# Exploring a minibinder for a cupin type-2 domain-containing protein

A loop tryptophan is the landmark of this site on the target, a cupin type-2 domain-containing protein. The site also includes a β-strand and loops bearing both acidic and basic side chains.

Target sequence: MNPIAASALTLSLLAGEVQASENPRVSVTPNGSQPSARGPADWFTGTVRVDAPFKGSDEARVSGATVTFEPGARTAWHTHPLGQTLIVTAGAGYVQEWGQPVREIRPGDTVWIAPGAKHWHGAAATTAMTHIAIAEVLDGKVVEWMEQVSAEQYPQID

Starting binder, 84 residues: MSEKKEKRIELVAFFDEEGKITRMITKEFNVEYQDVFAILFALNGAKRKEKLKKAFEEISKELGGEAEIDEKPKELRLILRLPN

Here is the predicted structure of the unmutated complex.
């Protein structure tokens, strides 16, 4: 008689009877489980990586991603119908509203961009920058992309 | 109707007097981010109506979706309905 074999089989059968809920309401997306995407050159200058995209389920309107800009890289001018929040997590960068001075942004800063405000954001000339971007979807509308930020508009470092 | 469950991406491109794209609005309904990125990458560099339409039709076929294109003089509305 093999008591070890009997014990292993018994434990396997007991463990196999537990099953998780079919429709869990809390989910975790592990970091690194989704492929990184490069920001398309039509709407970004320089190299930009988009990581960890998320959207709310059901009636939730939240969406966002983690965005990393190489030095000098930036978005085109754009708007979001319900505004945008940026949370800076690394490096140094800029945000600018059309017609207003450029503002420097640093890790720990929270940036609020009001609905319909034409703006851009990106890294400083010499240092990469990472921020979380969060926005709300309005009747499907996510973003309106406009022209690129020219070298003349981008802050000069001297 | 179950329009809320329909997977759909809508792009509205606007063009200047020279026929060059100047703005693009994106709308997303029940779609996965991978499909959104695939569409944006396929359209990358397509700055005129004819190239944009062609690129959109090509990616629509690749994703197994149904493309609808509504063209106006300075505006192109591109609708892709994806399978469930």

All structures and outcomes here come from calculation, and none has been measured.

The binder's second strand pairs with the target's backbone from G140 to W145 and sets binder M24 against that tryptophan, target W43. The binder's first helix and the following loop cover the target's A37 to D42 stretch. Below, residues belong to the binder unless marked as the target's.

## Trial 1: K47Q

What happens when the loop lysine K47 becomes a neutral glutamine?

Result: Predicted affinity falls sharply. K47 only grazes target D42, yet with glutamine the binder cannot be placed reliably. Losing a positive charge near an acid may matter, but so slight a contact hardly explains the size of the drop.

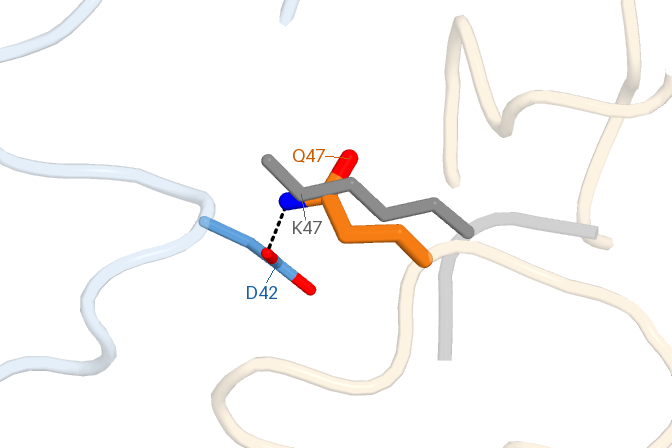
K47Q beside target D42, with the old side chain in gray, the new one in orange and the target in blue. Throughout, dashed lines are the polar contacts of just the one model drawn; the text follows the consensus of the predictions, so the two can differ.

## Trial 2: E28D

Does the length of the acid at strand position 28 matter?

Result: The calculation strongly disfavors aspartate. E28 forms a salt bridge with target K55, rests against target V142 and shares a backbone hydrogen bond with target G140. The variant has no dependable docked structure. Aspartate keeps the charge, but it may reach the lysine poorly, and it generally suits strands less well.

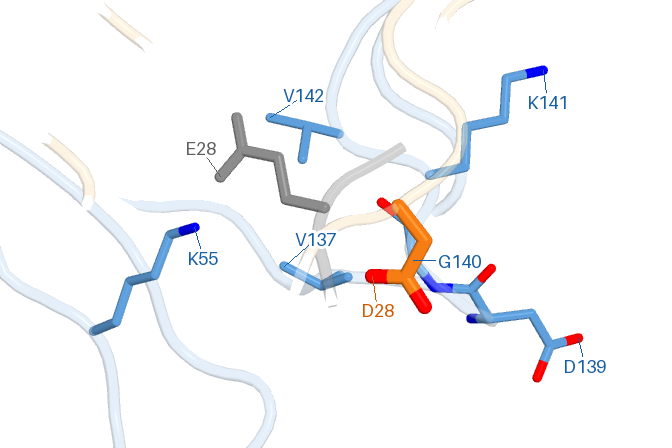
E28D laid onto the earlier design's pose, near target K55, G140 and V142.

## Trial 3: K27S

How does a small serine fare in place of the strand's K27?

Result: Computed binding goes far down. K27 lies against target G140 and K141, whereas the serine variant's placement is uncertain. Lost contact surface might contribute in this particular design.

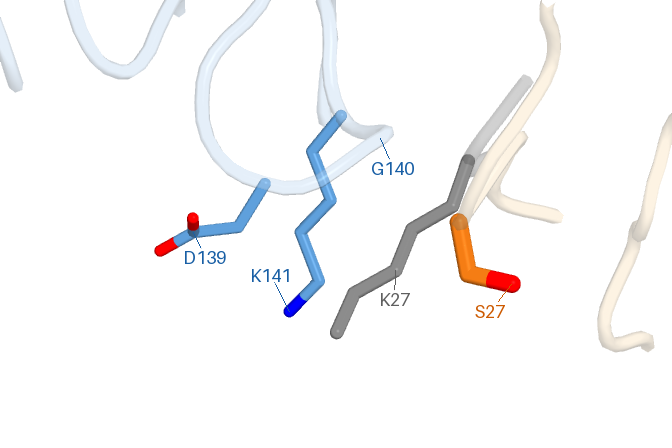
K27S with target D139, G140 and K141.

## Trial 4: T26D

What does an acid do at position 26, midway along the paired strand?

Result: The predicted effect is strongly negative. T26 makes backbone hydrogen bonds with target V142 and V143 and leans on the latter. No trustworthy complex emerges with aspartate, perhaps because a short, charged side chain suits neither the strand nor the nonpolar valine opposite.

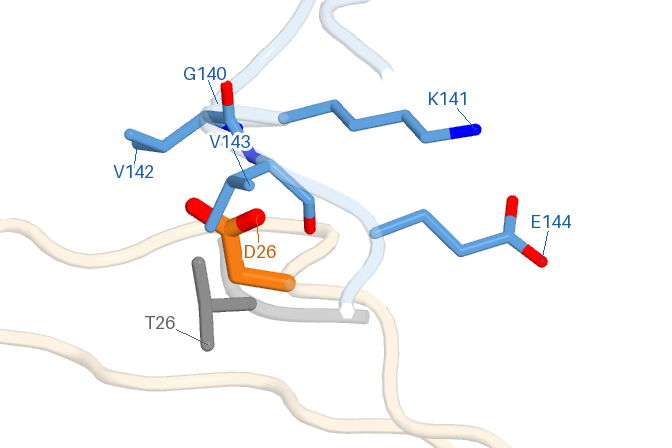
T26D overlaid on the earlier design's pose, along target G140 to E144.

## Trial 5: N44D

What if the loop's N44 becomes an acid of similar shape?

Result: Predicted affinity rises, and N44D enters the running best. Like asparagine, D44 touches target P40 and hydrogen-bonds to the backbone of target A41 and D42. It adds a salt bridge with target R38 and close contact with target A41. These gains appear to outweigh the nearby negative charge of target D42 and the loss of F41's contact with target P40.

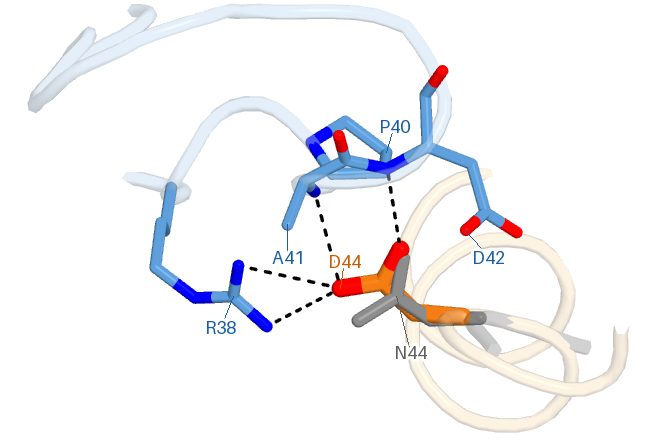
N44D among target R38, P40, A41 and D42.

## Trial 6: V31Q

How does the loop after the strand respond to glutamine at position 31?

Result: Computed binding goes down steeply. V31 hydrogen-bonds to target K55 through its backbone, and the variant has no reliable placement. Glutamine has the same backbone atoms, so this contact alone does not explain the loss.

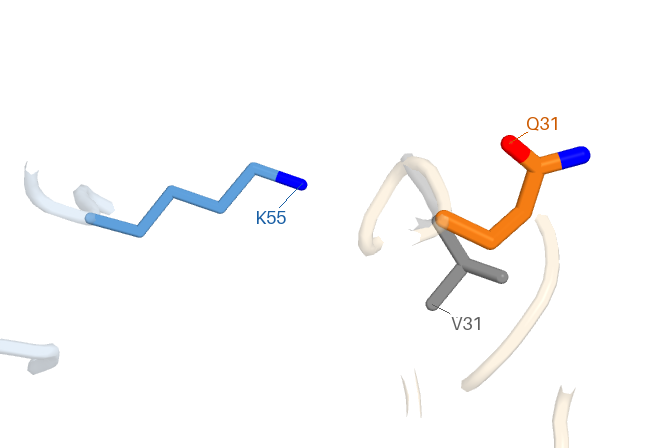
V31Q superimposed on the earlier design's pose, beside target K55.

## Trial 7: K47N

With D44 in place, what does asparagine do at position 47?

Result: The mutation is heavily disfavored by the calculation. In the running best, K47 forms a salt bridge with target D42, which asparagine merely brushes. Hydrogen bonds also vanish between T26 and target V143, V31 and target K55, and D44 and target D42. The positive charge may therefore help seat the wider interface.

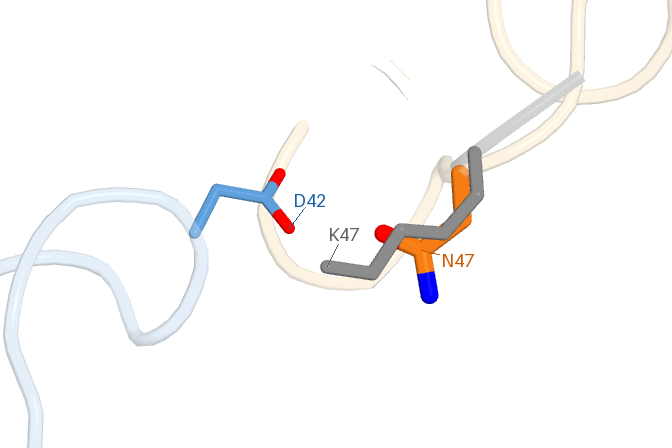
K47N next to target D42.

## Trial 8: G45R

What follows when the loop glycine G45 becomes arginine?

Result: Predicted affinity falls a long way. The backbone of G45 hydrogen-bonds to target D42, while arginine finds no lasting partner on the target. R23 gains packing against target E144, but T26 loses its backbone bond to target V143. The loop may need a conformation that glycine adopts more easily.

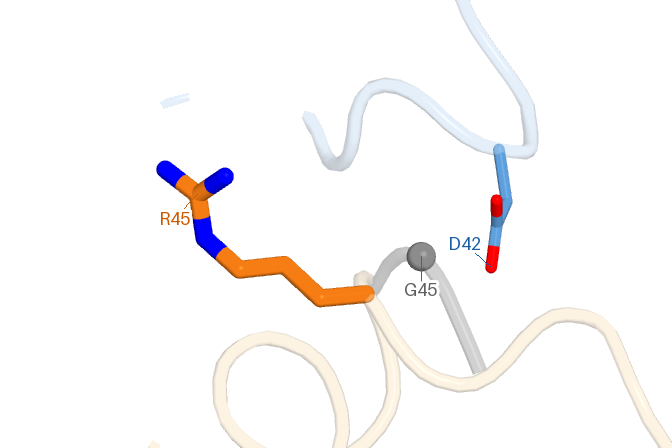
G45R near target D42.

## Trial 9: T26Q

How does a longer, neutral side chain compare with threonine at position 26?

Result: The predicted effect is positive, so T26Q joins N44D in the running best. Glutamine keeps the backbone bonds to target V142 and V143 and still rests on the latter. The unchanged contacts leave the gain unexplained.

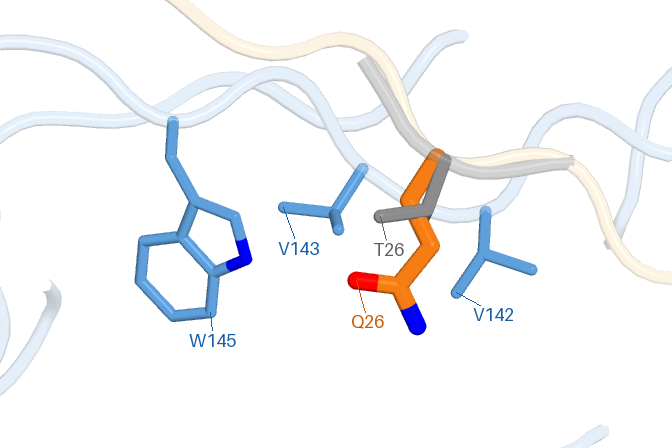
T26Q with target V142, V143 and W145.

## Trial 10: K27S

What does K27S do in a binder carrying D44 and Q26?

Result: Computed binding is about level, and K27 stays. Serine keeps the contact with target G140 and gives up target K141. The contrast with trial 3 suggests that the intervening mutations make the interface less dependent on this lysine.

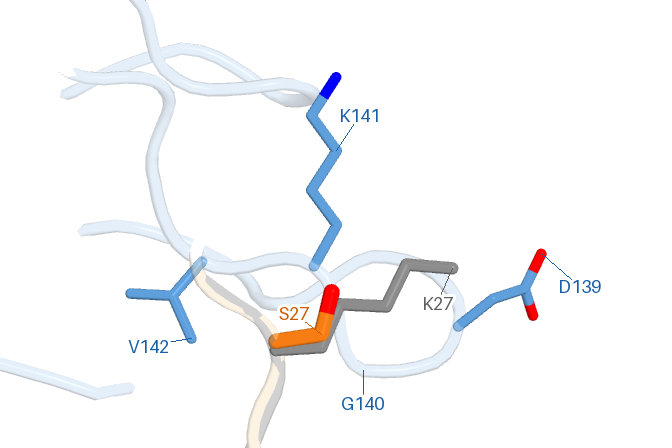
K27S alongside target D139 to V142.

## Trial 11: F29Y

What comes of adding a hydroxyl to the strand's F29?

Result: Predicted affinity hardly moves, and the running best keeps F29. Both rings lie against target D139 and G140. Tyrosine adds a hydrogen bond to the backbone of target D139, which may only repay the cost of displacing water.

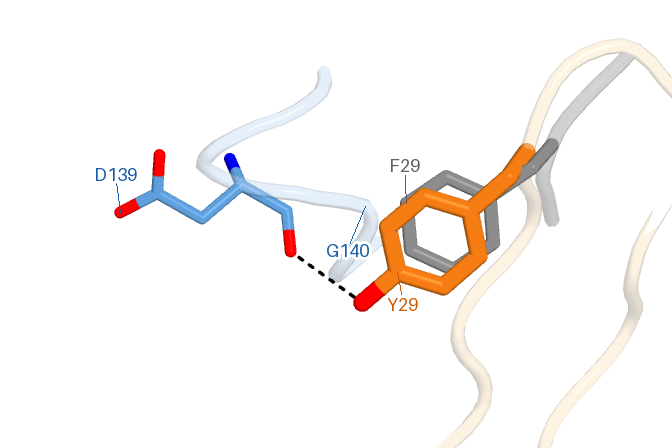
F29Y beside target D139 and G140.

## Trial 12: M24H

How does histidine compare with methionine next to the target's loop tryptophan?

Result: Computed binding goes down, so M24 remains. Histidine preserves the contact with target W43 and the backbone bond to target W145, and even adds a hydrogen bond to target W43. A flexible, nonpolar methionine probably suits that ring better than a polar group that must shed water.

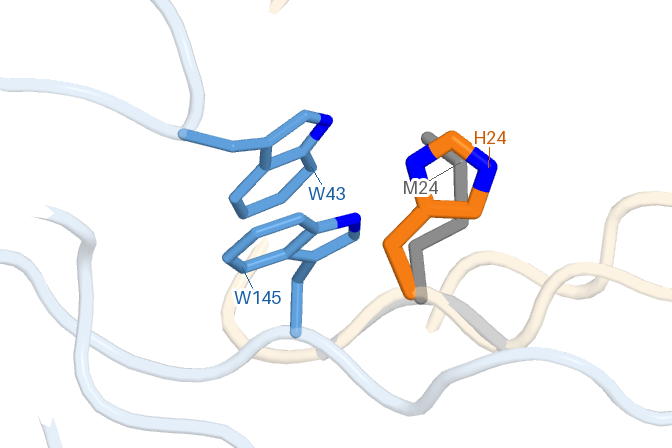
M24H with target W43 and W145.

## Trial 13: A13Y

What happens when A13, on the binder's first strand, grows into tyrosine?

Result: The calculation favors A13Y, and it is carried forward. Alanine has no consistent contact with the target, while tyrosine just reaches target W43. Meanwhile F41 regains target P40, and I21 loses contact with target W43. The benefit may come from a subtle resettling, since the new ring's own contact is so light.

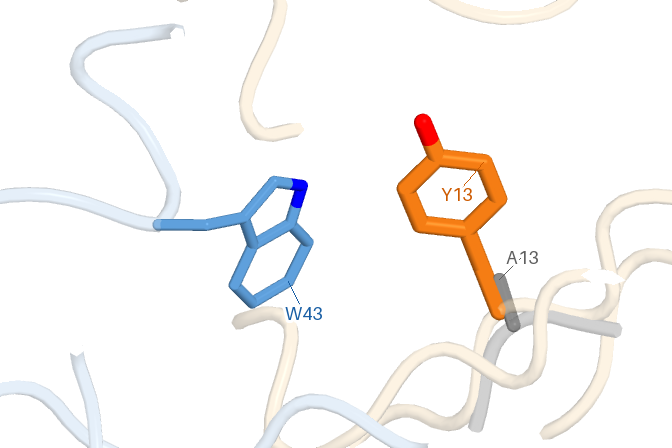
A13Y near target W43.

## Trial 14: F29Y

How does F29Y fare once Y13 is present?

Result: The predicted effect is again about neutral, and F29 is retained. Tyrosine keeps the ring's contacts and adds the same bond to the backbone of target D139. Elsewhere, D44 loses its salt bridge with target R38, with no clear net cost.

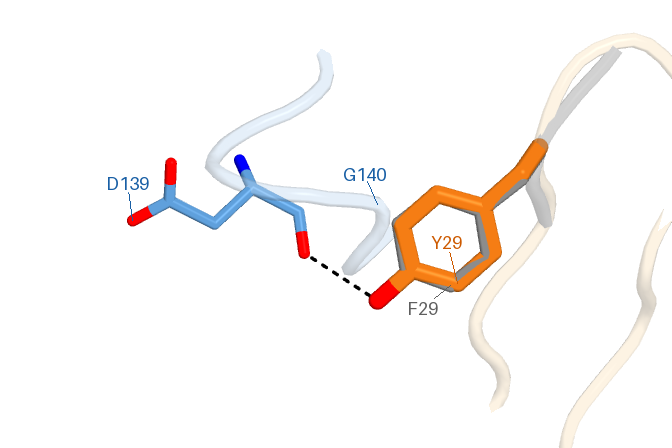
F29Y with target D139 and G140.

## Trial 15: K47R

Does it matter which positive residue occupies position 47?

Result: The calculation has no clear preference, leaving K47 in the running best. Arginine forms the same salt bridge with target D42. Taken with the glutamine and asparagine variants, this suggests that charge matters more here than exact shape.

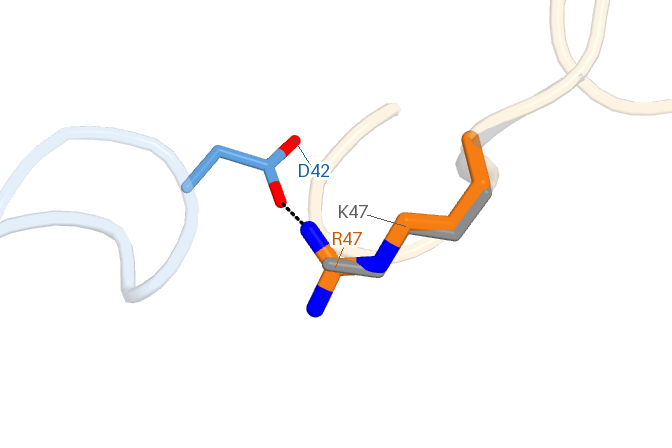
K47R beside target D42.

## Trial 16: D44E

What if the acid at position 44 is lengthened?

Result: Predicted affinity is essentially unchanged, and D44 stays. Glutamate keeps the salt bridge with target R38 and the packing and hydrogen bond with target A41. It gives up target P40 and the bond to target D42, but also escapes the latter's negative charge, so the changes may cancel.

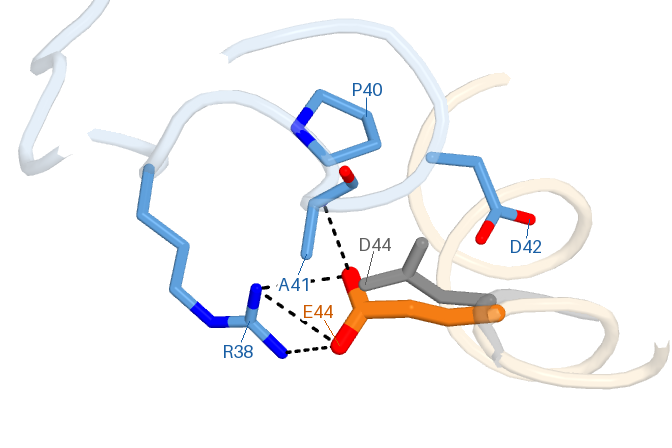
D44E among target R38, P40, A41 and D42.

## The best design overall

The top-ranked variant carries A13Y, T26Q and N44D. Its computed binding is far above that of the start, and its interface is modelled with confidence.

Final sequence: MSEKKEKRIELVYFFDEEGKITRMIQKEFNVEYQDVFAILFALDGAKRKEKLKKAFEEISKELGGEAEIDEKPKELRLILRLPN

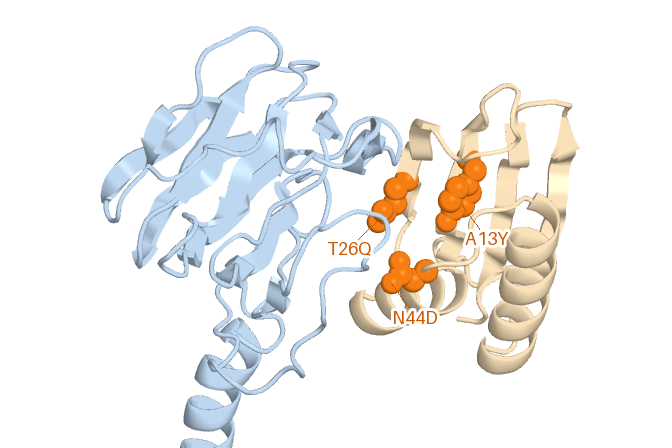
The final complex, with the target in pale blue, the binder in pale orange and the side chains changed by A13Y, T26Q and N44D as orange spheres.

## What this target wants from a binder

The predictions favor a strand paired with the target's G140 to W145 backbone. Along it, they prefer methionine to histidine at position 24 against target W43, glutamine to threonine or aspartate at 26, and a full-length glutamate at 28 for target K55. Phenylalanine and tyrosine serve equally at 29, and lysine is the safer choice at 27. Nearby, tyrosine is favored over alanine at 13, and valine over glutamine at 31.

At the target's R38 to D42 loop, the predictions favor matching charges: an acid of either length at 44 for target R38, and lysine or arginine at 47 for target D42, with glycine kept at 45. The helix contributes Y33, F37, L40 and F41, although no trial tests them.

The calculations argue most strongly against aspartate at 26 or 28, a neutral amide at 31 or 47, and arginine at 45. They also show that an extra hydrogen bond need not raise predicted affinity.